# Mutating a nanobody against TFB5

The target was general transcription and DNA repair factor IIH subunit TFB5, from Protostomia.

Target sequence: MVYVLKGVLVECDPPMKQLLLKLNETKALGETFVLSDLDDSHLFIDSRFVKALQDKIDETMDKIHFPLEASNLESFN

Starting nanobody, numbered sequentially: DVQLVESGGGLVQPGGSLRLSCAASGDISNIHLMGWYRQAPGKQRELVATINSGGTENYADSVKGRFTISRDNAKNTVYLQMNSLRPEDTAVYYCNARKLVGRTRLDQYWGQGTLVTVSS

A model of the two together, with the target as the first chain:
Amino acid sequence: MVYVLKGVLVECDPPMKQLLLKLNETKALGETFVLSDLDDSHLFIDSRFVKALQDKIDETMDKIHFPLEASNLESFN
Amino acid sequence: DVQLVESGGGLVQPGGSLRLSCAASGDISNIHLMGWYRQAPGKQRELVATINSGGTENYADSVKGRFTISRDNAKNTVYLQMNSLRPEDTAVYYCNARKLVGRTRLDQYWGQGTLVTVSS
């Protein structure tokens, strides 16, 4: 039987991944947002936290790669 | 389209050890995480341990130092070595696998479970 988890694949270099895991562990955004740790450079996160996470990362100067869905359409034109 | 088969459960005295196995078969490409959950009567299913495709292990606090997860990629099998077993470890243990589909979907697969009873 298949149980579906909806979320967003996030590609991040290892230092960025450790930052995200730390923010998740300390509940810096209020609650945990990491749904699955996939490999050294990928996390699967709760889509509700994408904007808050982008804002938090912008404050720290590092960037992460988000998928092309909602964030891609309006920011680039 | 992924089948998970657990084995290794049984009856053991407190302080004893058991080793659980979970063999994955079927369309096992793009499985990125495998692990063990357990459910005791009247309780919710809880995480015990996971291992991802990069080899990173994660454990519930209640089992750290006593349980070890490992993976044999040639056999597509994960193991849970359970040492220093306590009565509170009594539960049905379930294997779980997560398969990435595209960029916005993880499909989860569950085995049927194997019973572990820790009792004198």
């Amino acid at each position: 039987m298949v149980y579906v988890l909806k979320g967003v694949l996030v590609e991040c270099d290892p230092p960025m991944k450790q930052l995200l895991l730390k923010l998740n562990e300390t509940k810096a955004l209020g609650e945990t947002f990491v749904l699955s740790d996939l490999d050294d450079s990928h996390l699967f996160i709760d889509s509700r936290f994408v904007k808050a996470l982008q804002d938090k990362i912008d404050e720290t100067m590092d960037k992460i790669h988000f998928p092309l869905e909602a964030s891609n359409l309006e920011s680039f034109n | 389209d992924v089948q998970l088969v657990e084995s290794g459960g049984g009856l053991v005295q407190p302080g004893g050890s058991l080793r659980l196995s979970c063999a994955a078969s079927g369309d096992i490409s793009n499985i990125h995480l495998m692990g063990w959950y357990r459910q005791a009567p009247g309780k919710q299913r809880e995480l015990v341990a996971t291992i991802n495709s990069g080899g990173t292990e994660n454990y519930a606090d209640s089992v750290k130092g006593r349980f070890t997860i490992s993976r044999d990629n040639a056999k597509n099998t994960v193991y849970l070595q359970m040492n220093s077993l306590r009565p509170e470890d009594t539960a049905v243990y379930y294997c779980n696998a997560r398969k990435l589909v595209g960029r916005t979907r993880l499909d989860q697969y569950w085995g049927q479970g194997t019973l572990v009873t820790v009792s004198s």

All structures and binding effects described here came from computational prediction, not laboratory measurement.

## Arg103 to tyrosine

Carrying tyrosine in place of Arg103, the binder formed a weaker predicted interaction than the incumbent, the best design so far. This CDR3 arginine had lain against target Leu9, their backbones hydrogen-bonded. The mutant could not be placed reliably, leaving the cause unclear.

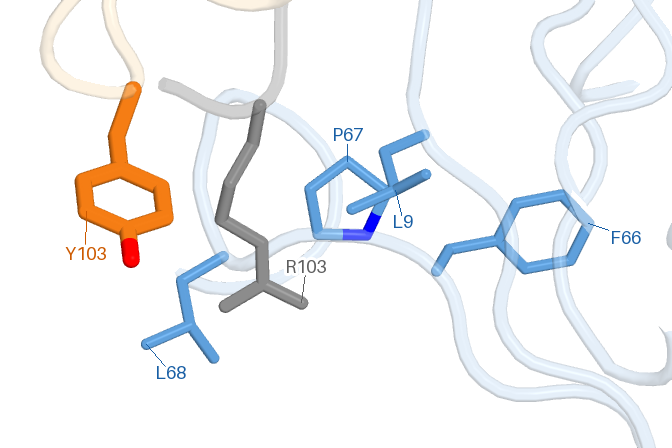
Tyr103 overlaid on the earlier pose near target Leu9 and Leu68, with the old side chain gray, the new orange and target residues blue. Dashes in these pictures mark polar contacts in a single prediction; only those that persist from model to model count as bonds in the text.

## Leu33 to glutamate, Leu106 to phenylalanine

With glutamate in place of Leu33 and phenylalanine in place of Leu106, predicted binding fell below the incumbent's. Leu33 in CDR1 had grazed target Ser36 and Asp37, while Leu106 in CDR3 had nestled against target Leu5 and Phe44. No dependable pose emerged; charge repulsion or crowding might have been responsible.

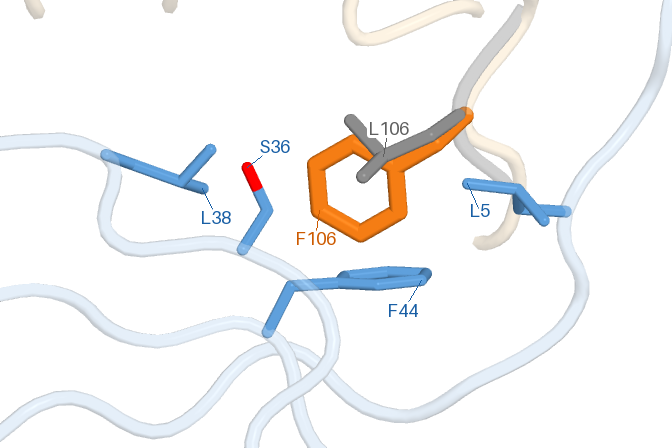
Phe106 overlaid on the earlier pose near target Leu5 and Phe44.

## Gly54 to threonine, Arg103 to lysine

Given threonine in place of Gly54 and lysine in place of Arg103, the binder was predicted to bind less readily. Gly54 in CDR2 had skimmed target residues Leu38 to Asp40. Lysine preserved the charge at 103, but the pose was uncertain and neither mutation could be singled out.

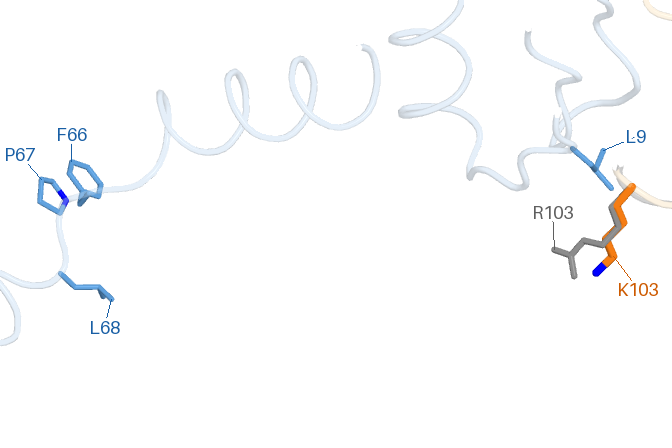
Lys103 near target Leu9 and Leu68.

## Asp107 to leucine

Under leucine in place of Asp107, the modelled interface weakened. The CDR3 aspartate had rested on target Val2, seemingly a suitable neighbor for leucine. The mutant gave no trustworthy pose, and the old contact did not explain the loss.

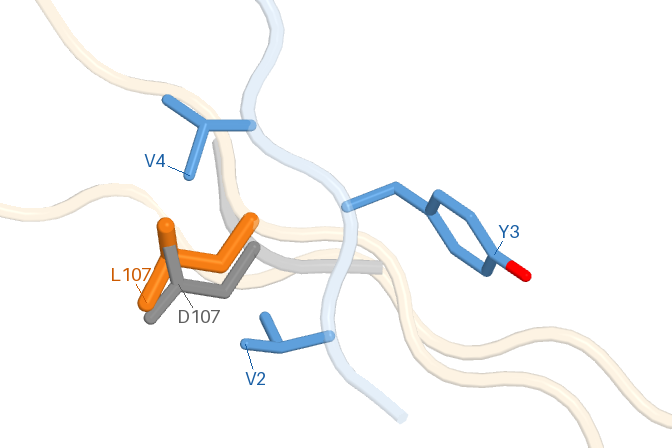
Leu107 near target Val2 and Val4.

## Asn30 to glycine, Arg98 to histidine

Carrying glycine in place of Asn30 and histidine in place of Arg98, the binder formed a far stronger predicted interaction and became the incumbent. Position 30 in CDR1 had no lasting target contact before or after. In CDR3, Arg98 had hydrogen-bonded to the backbone of target Leu35, whereas His98 both touched and hydrogen-bonded to target Ser36. Binder Leu106 also reached Ser36, while Gln108 lost its packing against target Tyr3.

A compact polar ring plausibly suited the small serine, although glycine could have helped by changing its loop's flexibility.

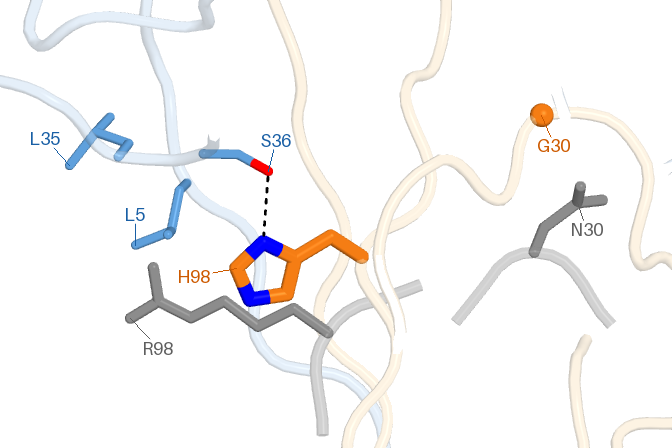
The Gly30 and His98 mutant near target Leu35 and Ser36.

## Ser53 to alanine, Leu106 to isoleucine

With alanine in place of Ser53 and isoleucine in place of Leu106, predicted binding roughly matched that of the incumbent, which stayed. Ala53 in CDR2 kept the backbone pairing with target Leu38 but lost serine's additional hydrogen bonds to Leu38 and Glu74, and its contact with Phe76. Ile106 gave up target Ser36 but retained Leu5 and Phe44, apparently preserving the hydrophobic fit. Binder Gln108 regained its packing against target Tyr3.

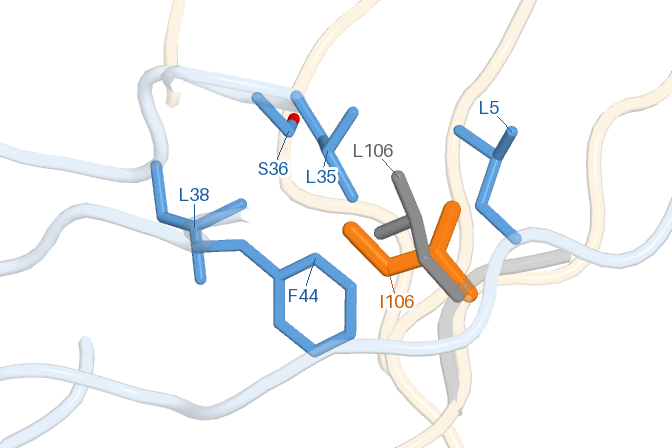
Ile106 near target Leu5, Ser36 and Phe44.

## Arg103 to glutamine

Given glutamine in place of Arg103, the binder was predicted to bind about as before, and the incumbent stood. In that design, arginine also reached target residues Pro67 to Glu69. Glutamine lost those contacts but kept the backbone bond and packing with Leu9, suggesting that neither the longer reach nor the charge was essential.

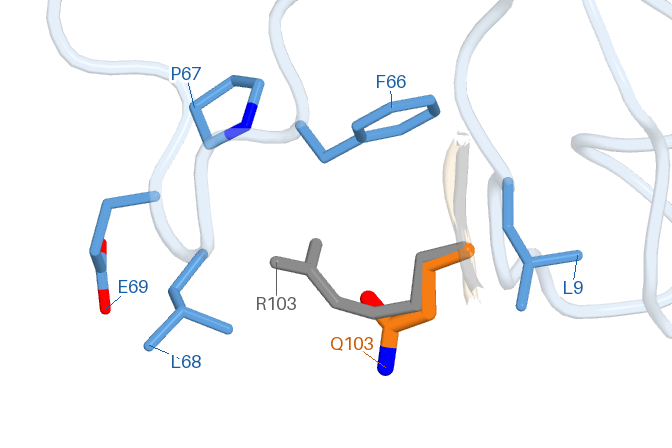
Gln103 near target Leu9, Pro67, Leu68 and Glu69.

## Leu33 to isoleucine, Leu106 to tyrosine

Under isoleucine in place of Leu33 and tyrosine in place of Leu106, the modelled interface became far weaker. Leu33 had been peripheral, while Leu106 had sat among target Leu5, Ser36 and Phe44. No reliable pose remained. An aromatic ring may have been too large at 106, though both aromatic mutants also altered position 33.

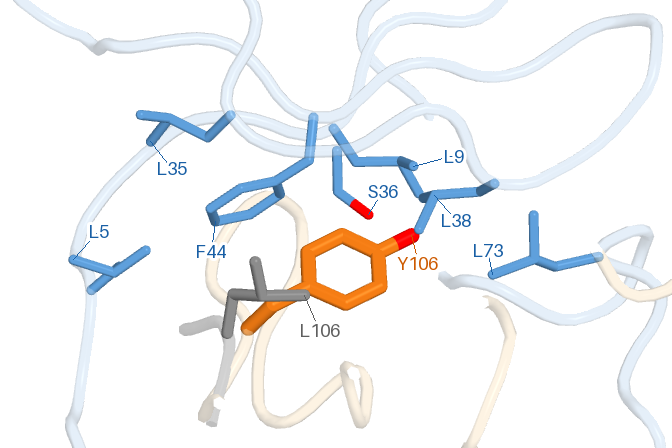
Tyr106 overlaid on the earlier pose near target Leu5, Ser36 and Phe44.

## Ile28 to threonine, His98 to phenylalanine

Carrying threonine in place of Ile28 and phenylalanine in place of His98, the binder formed a far weaker predicted interaction. Ile28 in CDR1 had made no persistent contact, whereas His98 had hydrogen-bonded to target Ser36. That made position 98 the likelier cause, though the mutant's placement was uncertain.

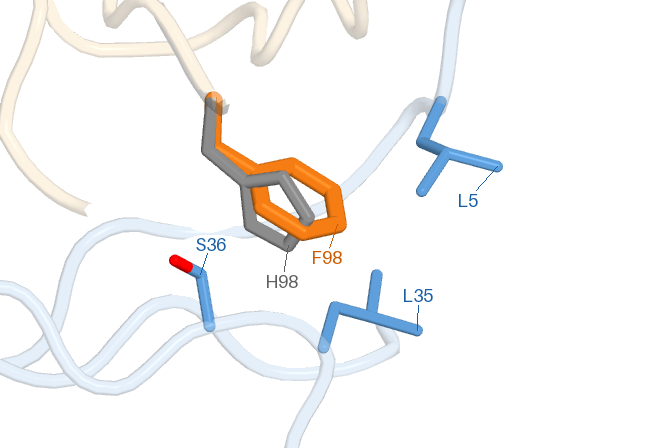
Phe98 overlaid on the earlier pose near target Leu35 and Ser36.

## His98 to phenylalanine

With only phenylalanine in place of His98, the mutant was predicted to bind far less strongly than the incumbent, again without a credible pose. This mutation was therefore sufficient for a large loss. Phenylalanine lacks histidine's hydrogen-bonding nitrogens, so the site beside target Ser36 probably needed polarity as well as a ring.

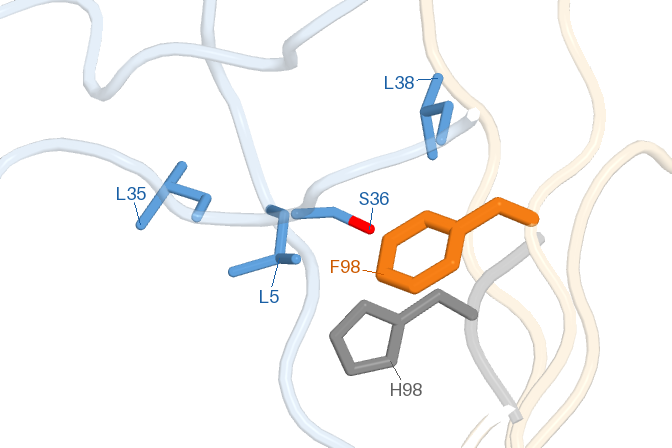
Phe98 near target Leu35 and Ser36.

## His32 to isoleucine, Gly102 to serine

Given isoleucine in place of His32 and serine in place of Gly102, the binder was predicted to bind far less readily. His32 in CDR1 had touched target Leu38, Leu73 and Ser75 and hydrogen-bonded to the Glu74 backbone. Gly102 had no stable contact but might have helped CDR3 turn. The pose was unresolved, and either mutation could have contributed.

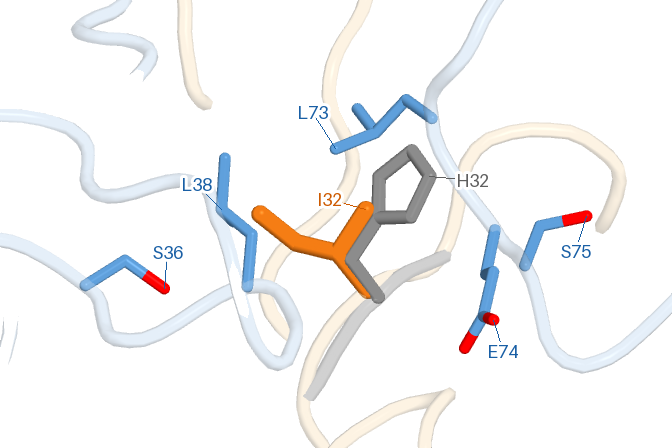
Ile32 overlaid on the earlier pose near target Leu38 and Glu74.

## Arg105 to lysine

Under lysine in place of Arg105, the modelled interface weakened. Both side chains lay against target Val4 from CDR3, and both were positively charged, so the contacts offered no explanation.

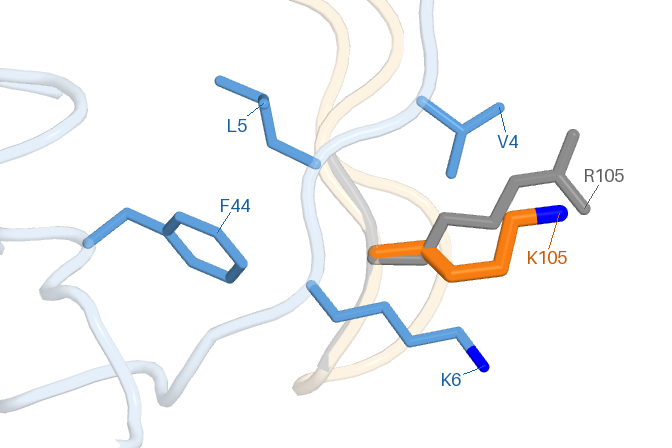
Lys105 near target Val4 and Lys6.

## Asn52 to isoleucine

Carrying isoleucine in place of Asn52, the binder formed a far weaker predicted interaction and had no convincing pose. The CDR2 asparagine had hydrogen-bonded to the side chain and backbone of target Asp37 while touching Leu38. A hydrocarbon side chain could not supply those bonds, a likely reason for the loss.

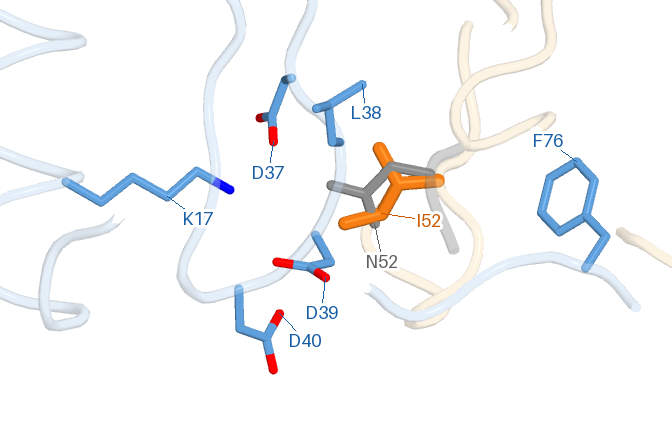
Ile52 overlaid on the earlier pose near target Asp37 and Leu38.

## His32 to valine

With valine in place of His32, predicted binding fell far below the incumbent's. Valine still met target Leu38 but lost the contacts with Leu73 and Ser75 and the hydrogen bond to Glu74. As the isoleucine mutant had hinted, hydrophobic contact alone seemed unable to replace histidine's reach and polarity.

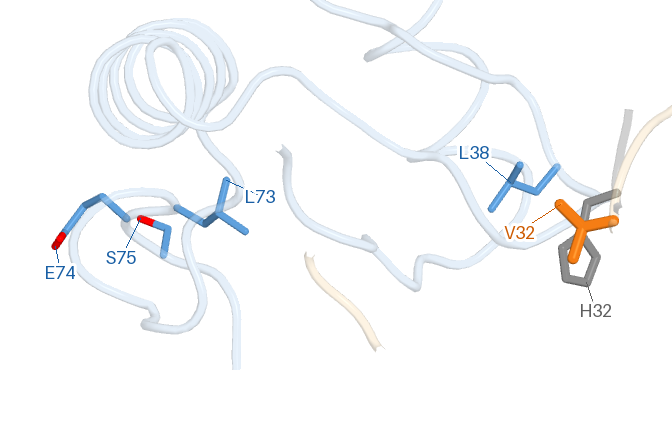
Val32 near target Leu38, Leu73, Glu74 and Ser75.

## Arg105 to leucine

Given leucine in place of Arg105, the binder was predicted to bind less readily, although contact with target Val4 persisted. Neither retaining the charge nor adding hydrophobicity had matched arginine, for reasons the contacts did not reveal.

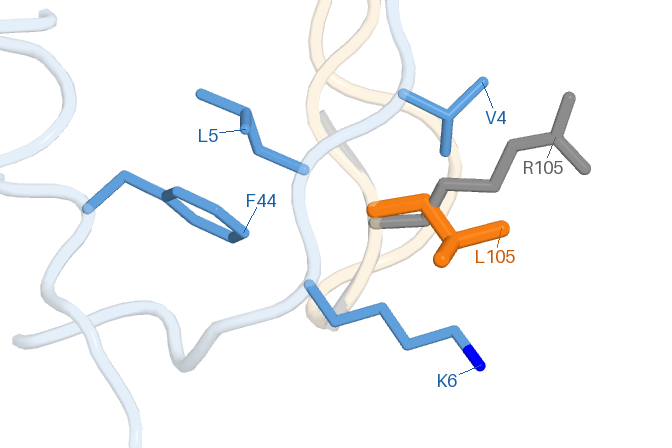
Leu105 near target Val4 and Lys6.

## Asn52 to lysine, Thr104 to phenylalanine

Under lysine in place of Asn52 and phenylalanine in place of Thr104, the modelled interface weakened. Lys52 formed a salt bridge with target Asp37 and still bonded to its backbone, but left Leu38 and approached the like-charged Lys17. Phe104 in CDR3 kept the backbone bond to target Gly7.

The pose shifted: binder His32 gained a hydrogen bond to target Ser36, and binder Ser53 lost its backbone pairing with Leu38. Repulsion and displacement may have outweighed the salt bridge, though the mutations were not separated.

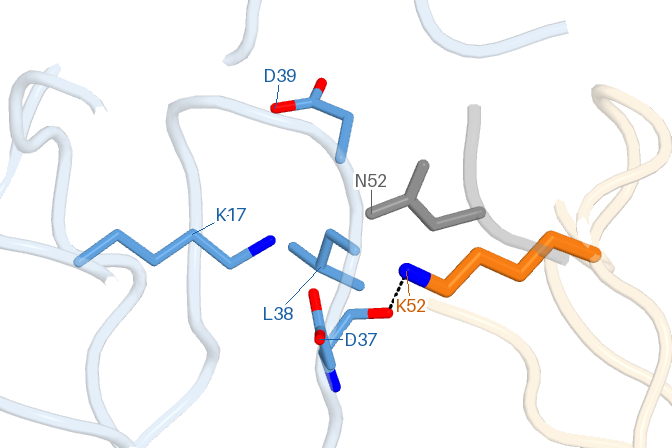
Lys52 near target Lys17 and Asp37.

## Asn52 to phenylalanine, Tyr109 to serine

Carrying phenylalanine in place of Asn52 and serine in place of Tyr109, the binder formed a far weaker predicted interaction, with no reliable placement. Phenylalanine could not reproduce the hydrogen bonds to target Asp37, and serine removed a CDR3 ring that had covered target Val2. Either loss might have mattered.

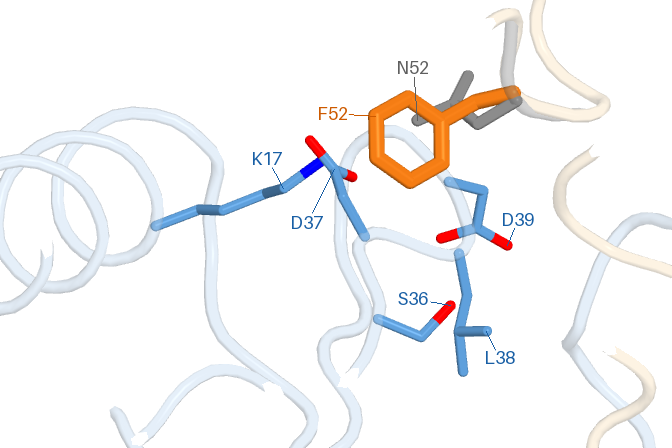
Phe52 overlaid on the earlier pose near target Asp37 and Leu38.

## Gln108 to glutamate

With glutamate in place of Gln108, the mutant was predicted to bind more strongly and became the incumbent. This CDR3 position kept its backbone bond to target Tyr3 but no longer touched Leu5, while binder Asn52 gained contact with target Asp39. No salt bridge appeared, and the contacts did not clearly explain the gain.

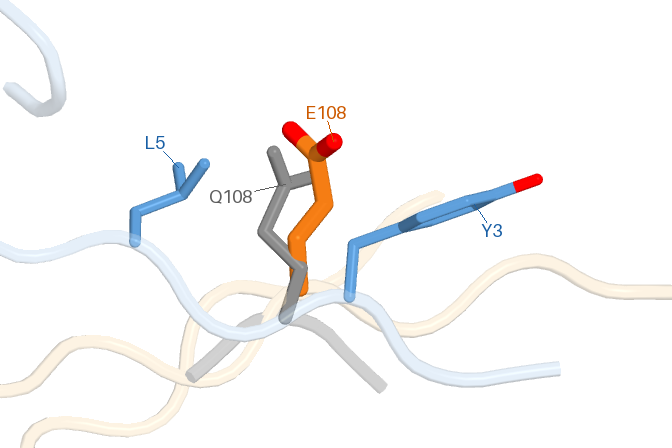
Glu108 near target Tyr3 and Leu5.

## What the predictions favor against TFB5

The best design carried Gly30, His98 and Glu108. Its predicted binding was far stronger than that of the starting nanobody, with moderate confidence in the modelled interface.

Final sequence: DVQLVESGGGLVQPGGSLRLSCAASGDISGIHLMGWYRQAPGKQRELVATINSGGTENYADSVKGRFTISRDNAKNTVYLQMNSLRPEDTAVYYCNAHKLVGRTRLDEYWGQGTLVTVSS

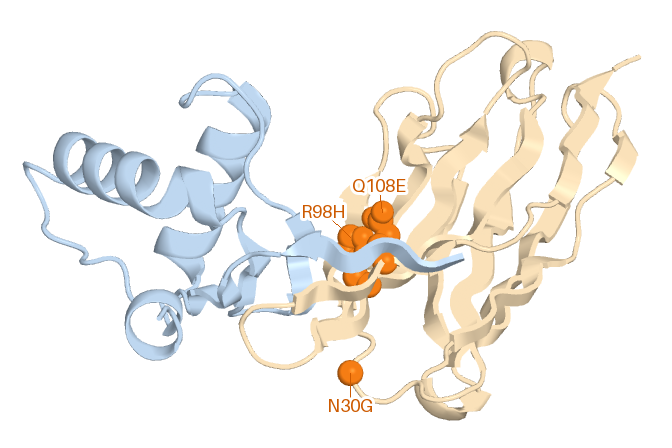
The final complex, with the target pale blue, the binder pale orange and the mutated side chains as orange spheres.

The predictions favored a binder that paired backbones with the target's N-terminal stretch: binder residues 103, 104, 106, 108 and 110 met target Leu9, Gly7, Leu5, Tyr3 and Met1, respectively. Along it, they preferred an aliphatic side chain at 106 against target Leu5 and Phe44, which Leu100 also touched, plus arginine at 105, aspartate at 107 and glutamate at 108. Position 103 accepted arginine or glutamine.

Around target Ser36 to Asp39, they favored polar side chains: histidine at binder position 98 for Ser36, asparagine at 52 for Asp37, and histidine at 32 beside Leu38. They argued against the nonpolar replacements tried at these positions and against tyrosine at 103. More tentatively, since the evidence came from paired mutations, they disfavored aromatic bulk at 106 and a positive charge at 52, close to target Lys17.